User: What is the target, and where does this nanobody sit on it?

Target: MSTSIRNRLPGTIEKIVSDKVVSELVVRTAAGHVTSIITTGSVDRMNLKEGDKVFAIIKATEVSIEKE

Starting nanobody: QWQLVESGGGLVQAGGSLRLSCTASGFIFSTLMMGWYRQTAGNEREWVAFISSVGAPIYADSVEGRFTISRDNAKNTVYLQMNSLKPEDTAVYYCAAIEVDYERPEMKTYWGQGTPVTVSS

The predicted pose of the binder on its target:
Amino acid sequence: MSTSIRNRLPGTIEKIVSDKVVSELVVRTAAGHVTSIITTGSVDRMNLKEGDKVFAIIKATEVSIEKE
Amino acid sequence: QWQLVESGGGLVQAGGSLRLSCTASGFIFSTLMMGWYRQTAGNEREWVAFISSVGAPIYADSVEGRFTISRDNAKNTVYLQMNSLKPEDTAVYYCAAIEVDYERPEMKTYWGQGTPVTVSS
Repeated sequence: MSTSIRNRLPGTIEKIVSDKVVSELVVRTAAGHVTSIITTGSVDRMNLKEGDKVFAIIKATEVSIEKE
Repeated sequence: QWQLVESGGGLVQAGGSLRLSCTASGFIFSTLMMGWYRQTAGNEREWVAFISSVGAPIYADSVEGRFTISRDNAKNTVYLQMNSLKPEDTAVYYCAAIEVDYERPEMKTYWGQGTPVTVSS
């Protein structure tokens, strides 16, 4: 049983902006930029830095479709 | 100039629910990270939940599964749905608007006035 299906987009961390508690990361991918919000504790634990090769993980239930 | 107006606080019995609202003006709301903090007497404010400009939420461990943060950009409003409330959730709840400056870089936080929540046992 899967609780969710995840989209996994390879990318590079372009920017990290943090305060003591929350961090916002901008990941450059082939499909454009993806913004992630995570705890600063997670940034520190994973030792994330600008330039790092990462995957942006997006639950399928969090992807919305808008038709132009 | 800018304004953050919280509402929805009050007195509720343990196990009950409340929905907090915070309406922002004087910002470009769609670009803000929004959040909720809470504070008990004699303690520092602690974070409760944040929601990114694109609607991605994160929660403190103590509230995950019970609280839901959401935003309505058309109404310039962020919400905190608080379910299964416990006496330990008693606090003054503060709306936070966070501008992210990628060039300095920095986050600049703007605070609402606070809305008190009391959960009786």

Expert: It is a bacterial transporter, or one domain of it. The site lies mostly on strands, where the target's hydrophobic Val17, Val22 and Ile37 mix with polar residues such as Glu24 and Thr39.

The binder meets it with Met33 in CDR1, framework Trp47, Phe50, Ser52 and Ile58 in CDR2, and Val100, Tyr102, Pro105 and Met107 in CDR3, numbered sequentially along the chain. However plausible, all structures and binding effects here are computed, not measured.

User: Should the first step, M33Q, count as a gain of binding?

Expert: No, a large loss is predicted. The binder's Met33 rests against target Val22, Glu24 and Ile37, and with glutamine no reliable complex emerges. A polar amide probably suits this largely greasy patch poorly.

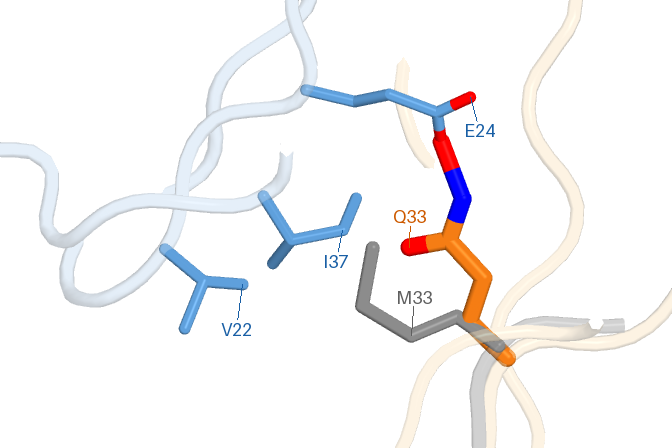
M33Q beside target Val22, Glu24 and Ile37, with the old side chain gray, the new one orange and target residues blue. Each close-up shows one of several predicted models, with close polar atoms joined by dashes; the description keeps to bonds found in a majority of the models.

User: Briefly, what does P57T do to binding?

Expert: It improves predicted binding, giving the new working design. Neither residue at this CDR2 position steadily touches the target, but the binder's Val54, Ala56 and Ile58 now reach target Thr35, Ile37 and Thr39, respectively. Removing proline may let the loop settle closer.

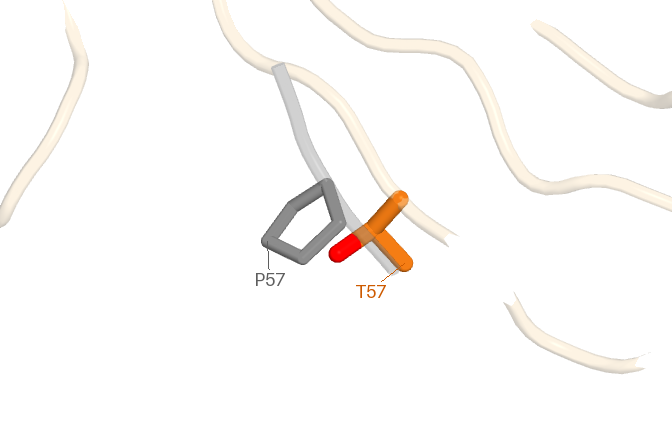
P57T, with no target residue near enough to draw.

User: Is I28T/M33I stronger or weaker than the working design?

Expert: Stronger in the prediction, so both changes carry forward. Binder position 28 has no steady contact before or after. Ile33 keeps target Glu24 and Ile37 but loses Val22, and the contacts just gained by binder Ala56 and Ile58 disappear. The contacts do not explain the gain, and neither change can take sole credit.

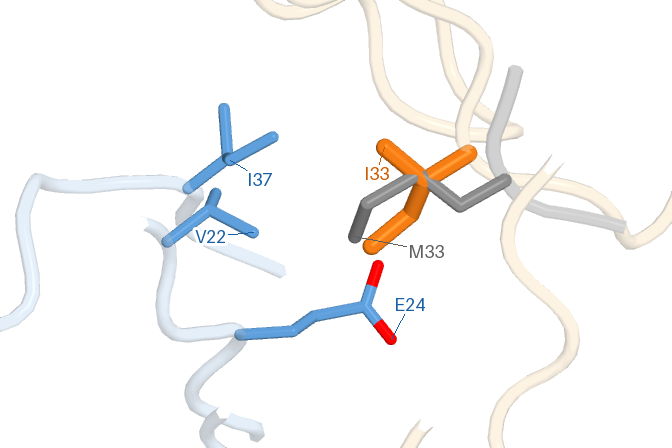
M33I with target Val22, Glu24 and Ile37.

User: What happens to affinity with S52L/M107P?

Expert: Predicted affinity falls sharply. The binder's Ser52 touches target Ile37, while its Met107 spans target Val17, Ser18, Asp19, Val22 and Ser23. The variant cannot be placed with confidence. Leucine may crowd the interface, or proline may remove packing and distort CDR3.

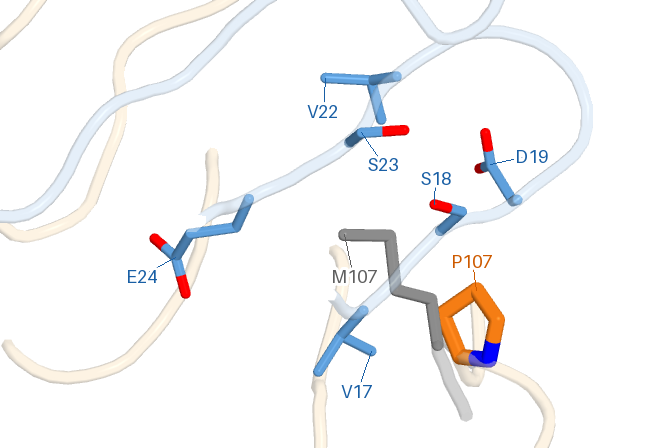
M107P, laid onto the earlier design's pose, with target Val17, Ser18, Asp19 and Val22.

User: Is binding increased, decreased or unchanged by M107Y?

Expert: Greatly decreased, by prediction, with no convincing bound arrangement. This step isolates the binder's Met107, whose flexible chain probably follows the surface around target Val17 and Val22 as a rigid ring cannot.

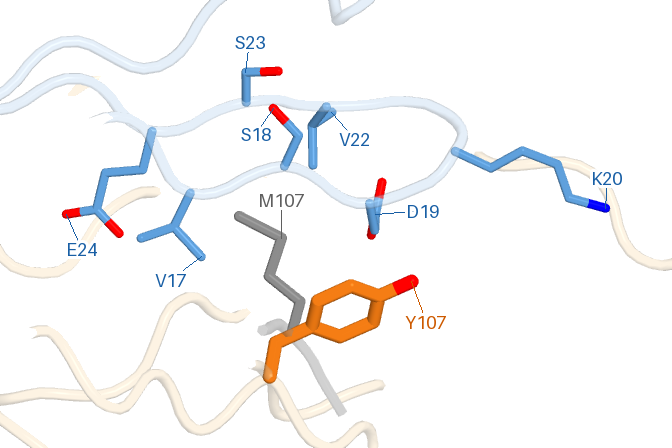
M107Y among target Val17, Asp19, Lys20 and Val22.

User: Does I33M/I58L/P105K favor or disfavor complex formation?

Expert: It is predicted to favor it, and all three join the working design. The binder's Met33 regains target Val22 in place of Ile37, and its Leu58 adds target Thr39 to Ile37 and Ile38. In CDR3, Lys105 trades proline's contact with target Val17 for a salt bridge to Glu50.

Together these apparently outweigh two losses: binder Ser52's packing against target Ile37, and binder Tyr102's backbone hydrogen bond to target Lys15.

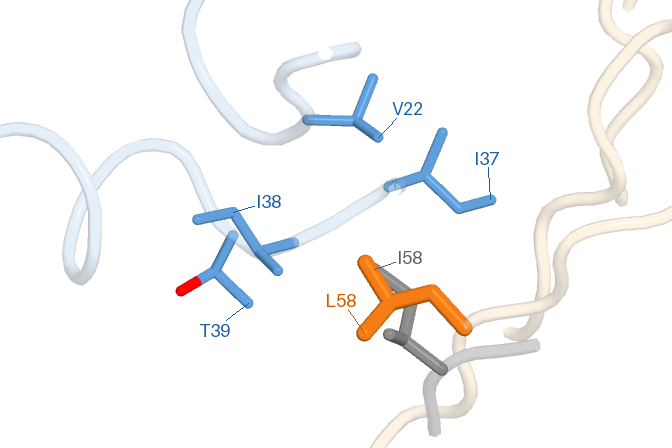
I58L with target Val22, Ile37, Ile38 and Thr39.

User: Is F50L/T57Y/E106K a gain-of-binding variant?

Expert: No, it loses modelled binding. Binder position 50 shifts from target Val21 and Val22 to Val22 and Ile37, Tyr57 hydrogen-bonds to target Glu62, and position 106 still only grazes target Val17. Nearby packing rearranges, with the binder's Met33 and Met107 both losing target Val22. Removing the phenyl ring may be responsible, though this step cannot establish that.

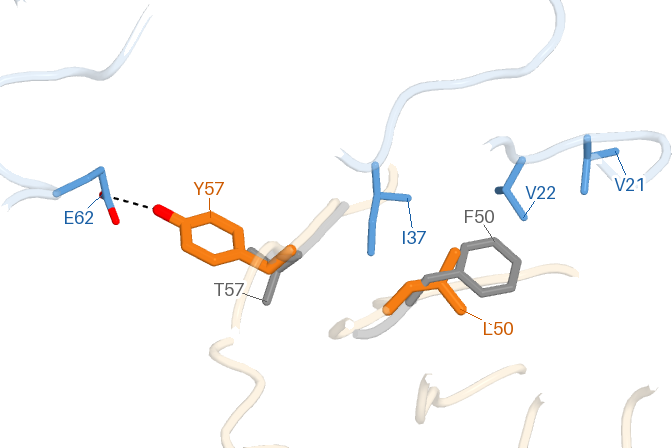
F50L/T57Y with target Val21, Val22, Ile37 and Glu62.

User: In short, how does F50W/L58I affect binding?

Expert: It severely impairs predicted binding. The binder's Phe50 covers target Val21 and Val22, and its Leu58 lies along target Ile37 to Thr39, but the variant finds no dependable placement. A larger ring, a branch nearer the backbone, or both may spoil the fit.

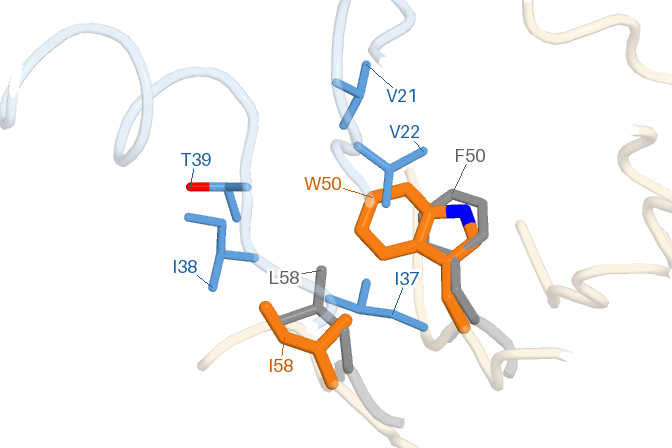
F50W/L58I with target Val21, Val22, Ile37, Ile38 and Thr39.

User: Does S52Y/V100D/D101I make a stronger or weaker binder?

Expert: A much weaker one is expected. Beforehand, binder Val100 sits against target Val17, while binder Ser52 and Asp101 hardly touch the target. Afterward, the complex is uncertain. A charge beside a hydrophobic valine could be costly, as could tyrosine's bulk in place of serine.

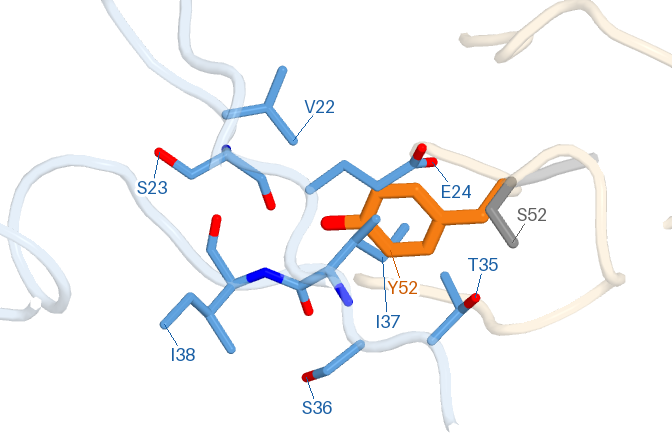
S52Y, laid onto the earlier design's pose, near target Glu24, Thr35 and Ile37.

User: Where does affinity go with A56S/M107Q?

Expert: Far down, by prediction, leaving no trustworthy pose. The binder's Ala56 only brushes target Thr35 and Ile37, so losing Met107's broad packing is the likelier cause. Glutamine has similar reach, but its polar tip is harder to bury.

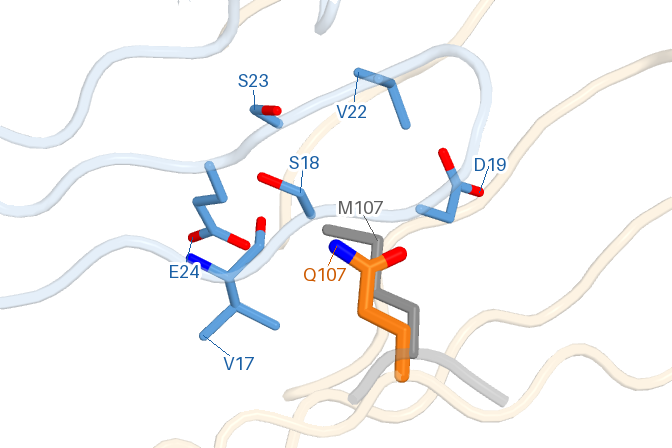
M107Q with target Val17, Ser18, Asp19 and Val22.

User: How would you classify the effect of A56S/L58I/M107R?

Expert: Computed binding is greatly decreased, and the binder has no clear seat. Arginine might seem suited to target Asp19, but it also brings charge to target Val17 and Val22, where methionine packs. The two CDR2 changes may contribute too.

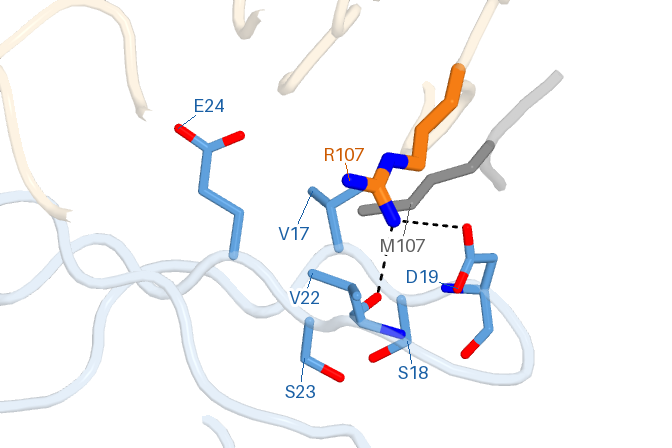
M107R with target Val17, Asp19, Val22 and Glu24.

User: Is the complex favored or disfavored by T28S/M33S/T57P?

Expert: Strongly disfavored in the prediction, with no reliable structure to inspect. Serine is probably too short to replace binder Met33 against target Val22 and Glu24, and proline at 57 undoes an earlier gain. The binder's Thr28 has no steady contact to lose.

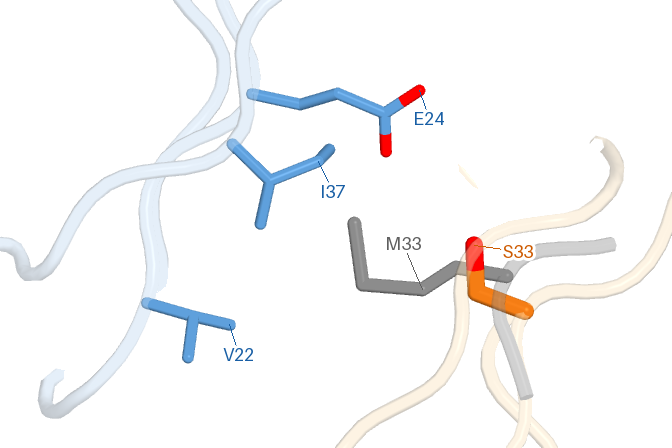
M33S with target Val22, Glu24 and Ile37.

User: Does I51G/L58V/V100L gain binding?

Expert: No, the predicted loss is large. The binder's shorter Val58 keeps target Ile37 but loses Ile38 and Thr39. Its Leu100 adds target Glu24 to Val17, and other binder residues gain contact with Ile37, without compensating. Binder position 51 scarcely meets the target either way, but glycine there may loosen CDR2.

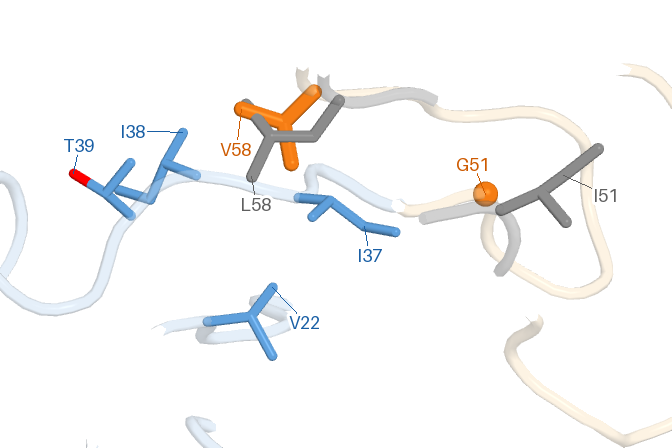
I51G/L58V with target Val22, Ile37, Ile38 and Thr39.

User: Briefly, M107V/T109N and binding?

Expert: Predicted binding is badly impaired, and no credible complex forms. The binder's Thr109 only skims target Asp19, so suspicion falls on valine, probably too short to cover methionine's stretch of the target.

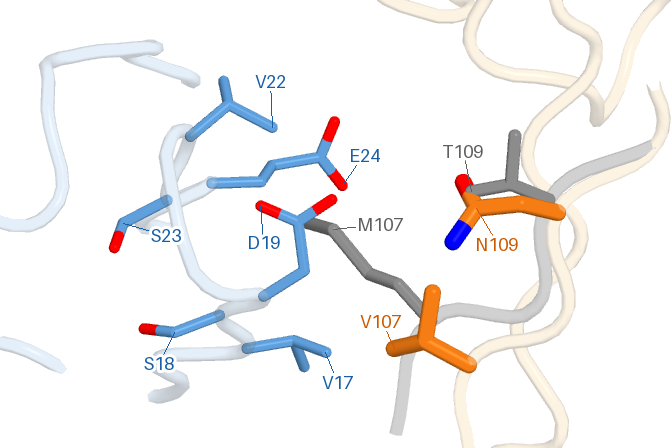
M107V/T109N, laid onto the earlier design's pose, with target Val17, Asp19 and Val22.

User: Is F50I stronger or weaker than the working design?

Expert: Far weaker, as modelled. The binder's Ile50 keeps target Val22 but loses Val21, and its Met33 also slips off Val22. Hydrophobicity alone seems insufficient, as phenylalanine's flat ring spans both valines.

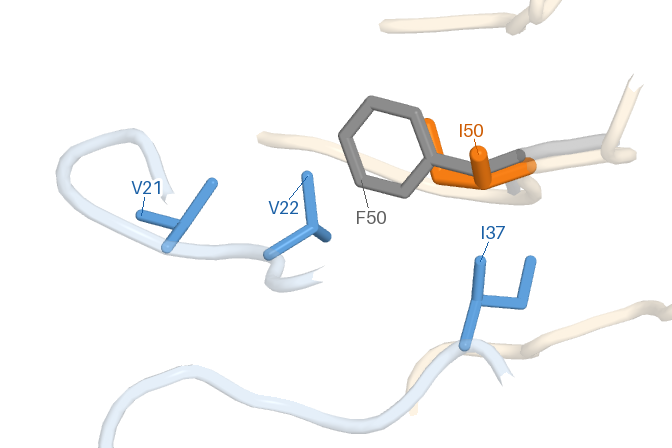
F50I with target Val21, Val22 and Ile37.

User: What happens to affinity with F50W alone?

Expert: Computed affinity drops steeply. Tryptophan keeps target Val21 and Val22 and adds Ile37, which binder Met33 and Ser52 also gain. However, the binder's Trp47 loses target Val21. The larger ring may disturb its neighbor, and extra contacts need not mean a better fit.

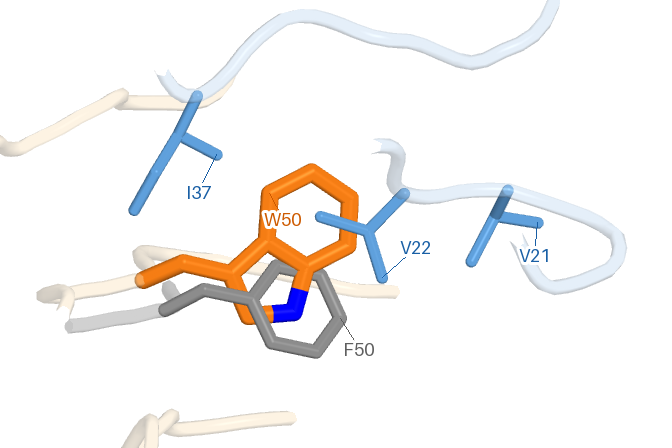
F50W with target Val21, Val22 and Ile37.

User: Does M33I/E106R/M107L leave binding increased, decreased or unchanged?

Expert: Decreased, the prediction says. The binder's Leu107 keeps most of methionine's contacts but loses target Ser23. Its Ile33 swaps target Val22 for Ile37, which binder Phe50 also reaches, and its Arg106 stays peripheral. Leucine may be a partial substitute, but the changes cannot be separated.

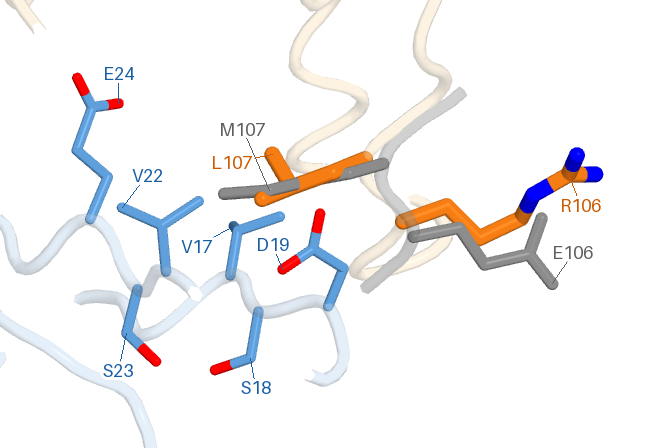
E106R/M107L with target Val17, Asp19, Val22 and Ser23.

User: Does F50R/K105H/M107L favor complex formation?

Expert: It is predicted to disfavor it heavily, with no well-defined pose. Arginine puts charge where binder Phe50 covers target Val21 and Val22, and mostly neutral histidine is unlikely to preserve the salt bridge to target Glu50. Leucine at binder position 107 may add to the cost.

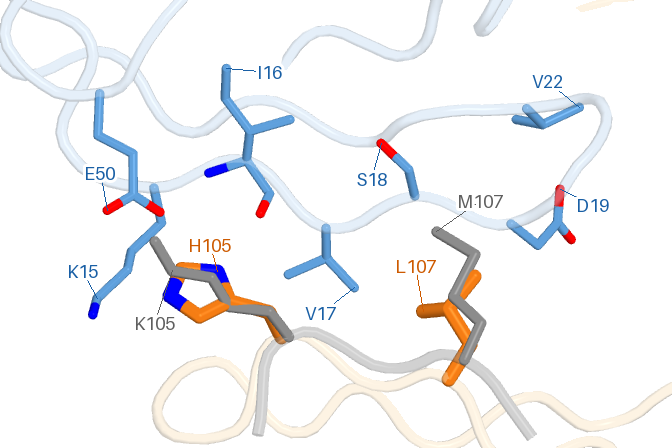
K105H/M107L with target Val17, Asp19, Val22 and Glu50.

User: Should T57Y alone count as a gain of binding?

Expert: No, predicted binding is about the same, so the working design keeps Thr57. Threonine just brushes target Ile37, whereas tyrosine hydrogen-bonds to target Glu62, a bond that may merely replace one with water. This suggests the loss with F50L/T57Y/E106K owes more to its other changes.

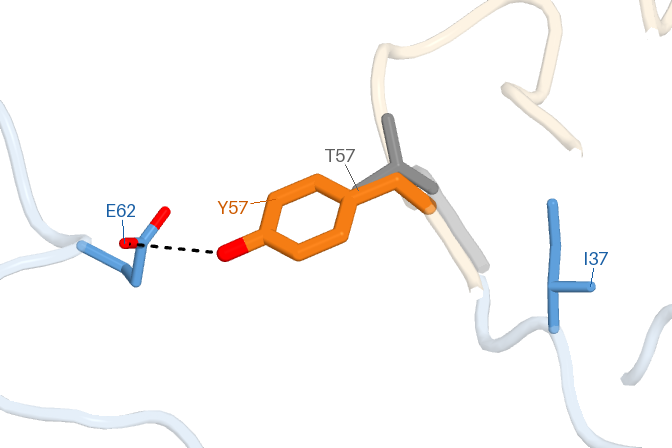
T57Y with target Ile37 and Glu62.

User: Which design ranks highest overall?

Expert: The one carrying I28T/P57T/I58L/P105K, predicted to bind far better than the start, with a confidently modelled interface.

Its sequence: QWQLVESGGGLVQAGGSLRLSCTASGFTFSTLMMGWYRQTAGNEREWVAFISSVGATLYADSVEGRFTISRDNAKNTVYLQMNSLKPEDTAVYYCAAIEVDYERKEMKTYWGQGTPVTVSS

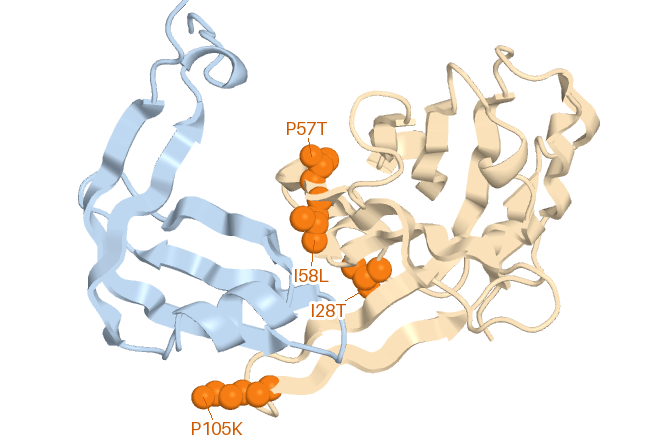
The final complex, with the target pale blue, the binder pale orange and the side chains of I28T/P57T/I58L/P105K as orange spheres.

User: What does this target want from a binder?

Expert: The predictions favor closely fitted hydrophobic side chains: Phe50 and Trp47 around target Val21, Met33 against target Val22, Leu58 along target Ile37 to Thr39, and flexible Met107 across target Val17 and Val22. Isoleucine also appears workable at binder position 33.

Around this core, the favored binder keeps Val54 on target Thr35, Val100 on target Val17, Tyr102 hydrogen-bonded to target Glu24 and Lys105 paired with target Glu50, though none is tested alone.

In the binder, the predictions argue against proline at 57, polar residues at 33, smaller or larger replacements for Phe50, and rigid, short or polar replacements for Met107.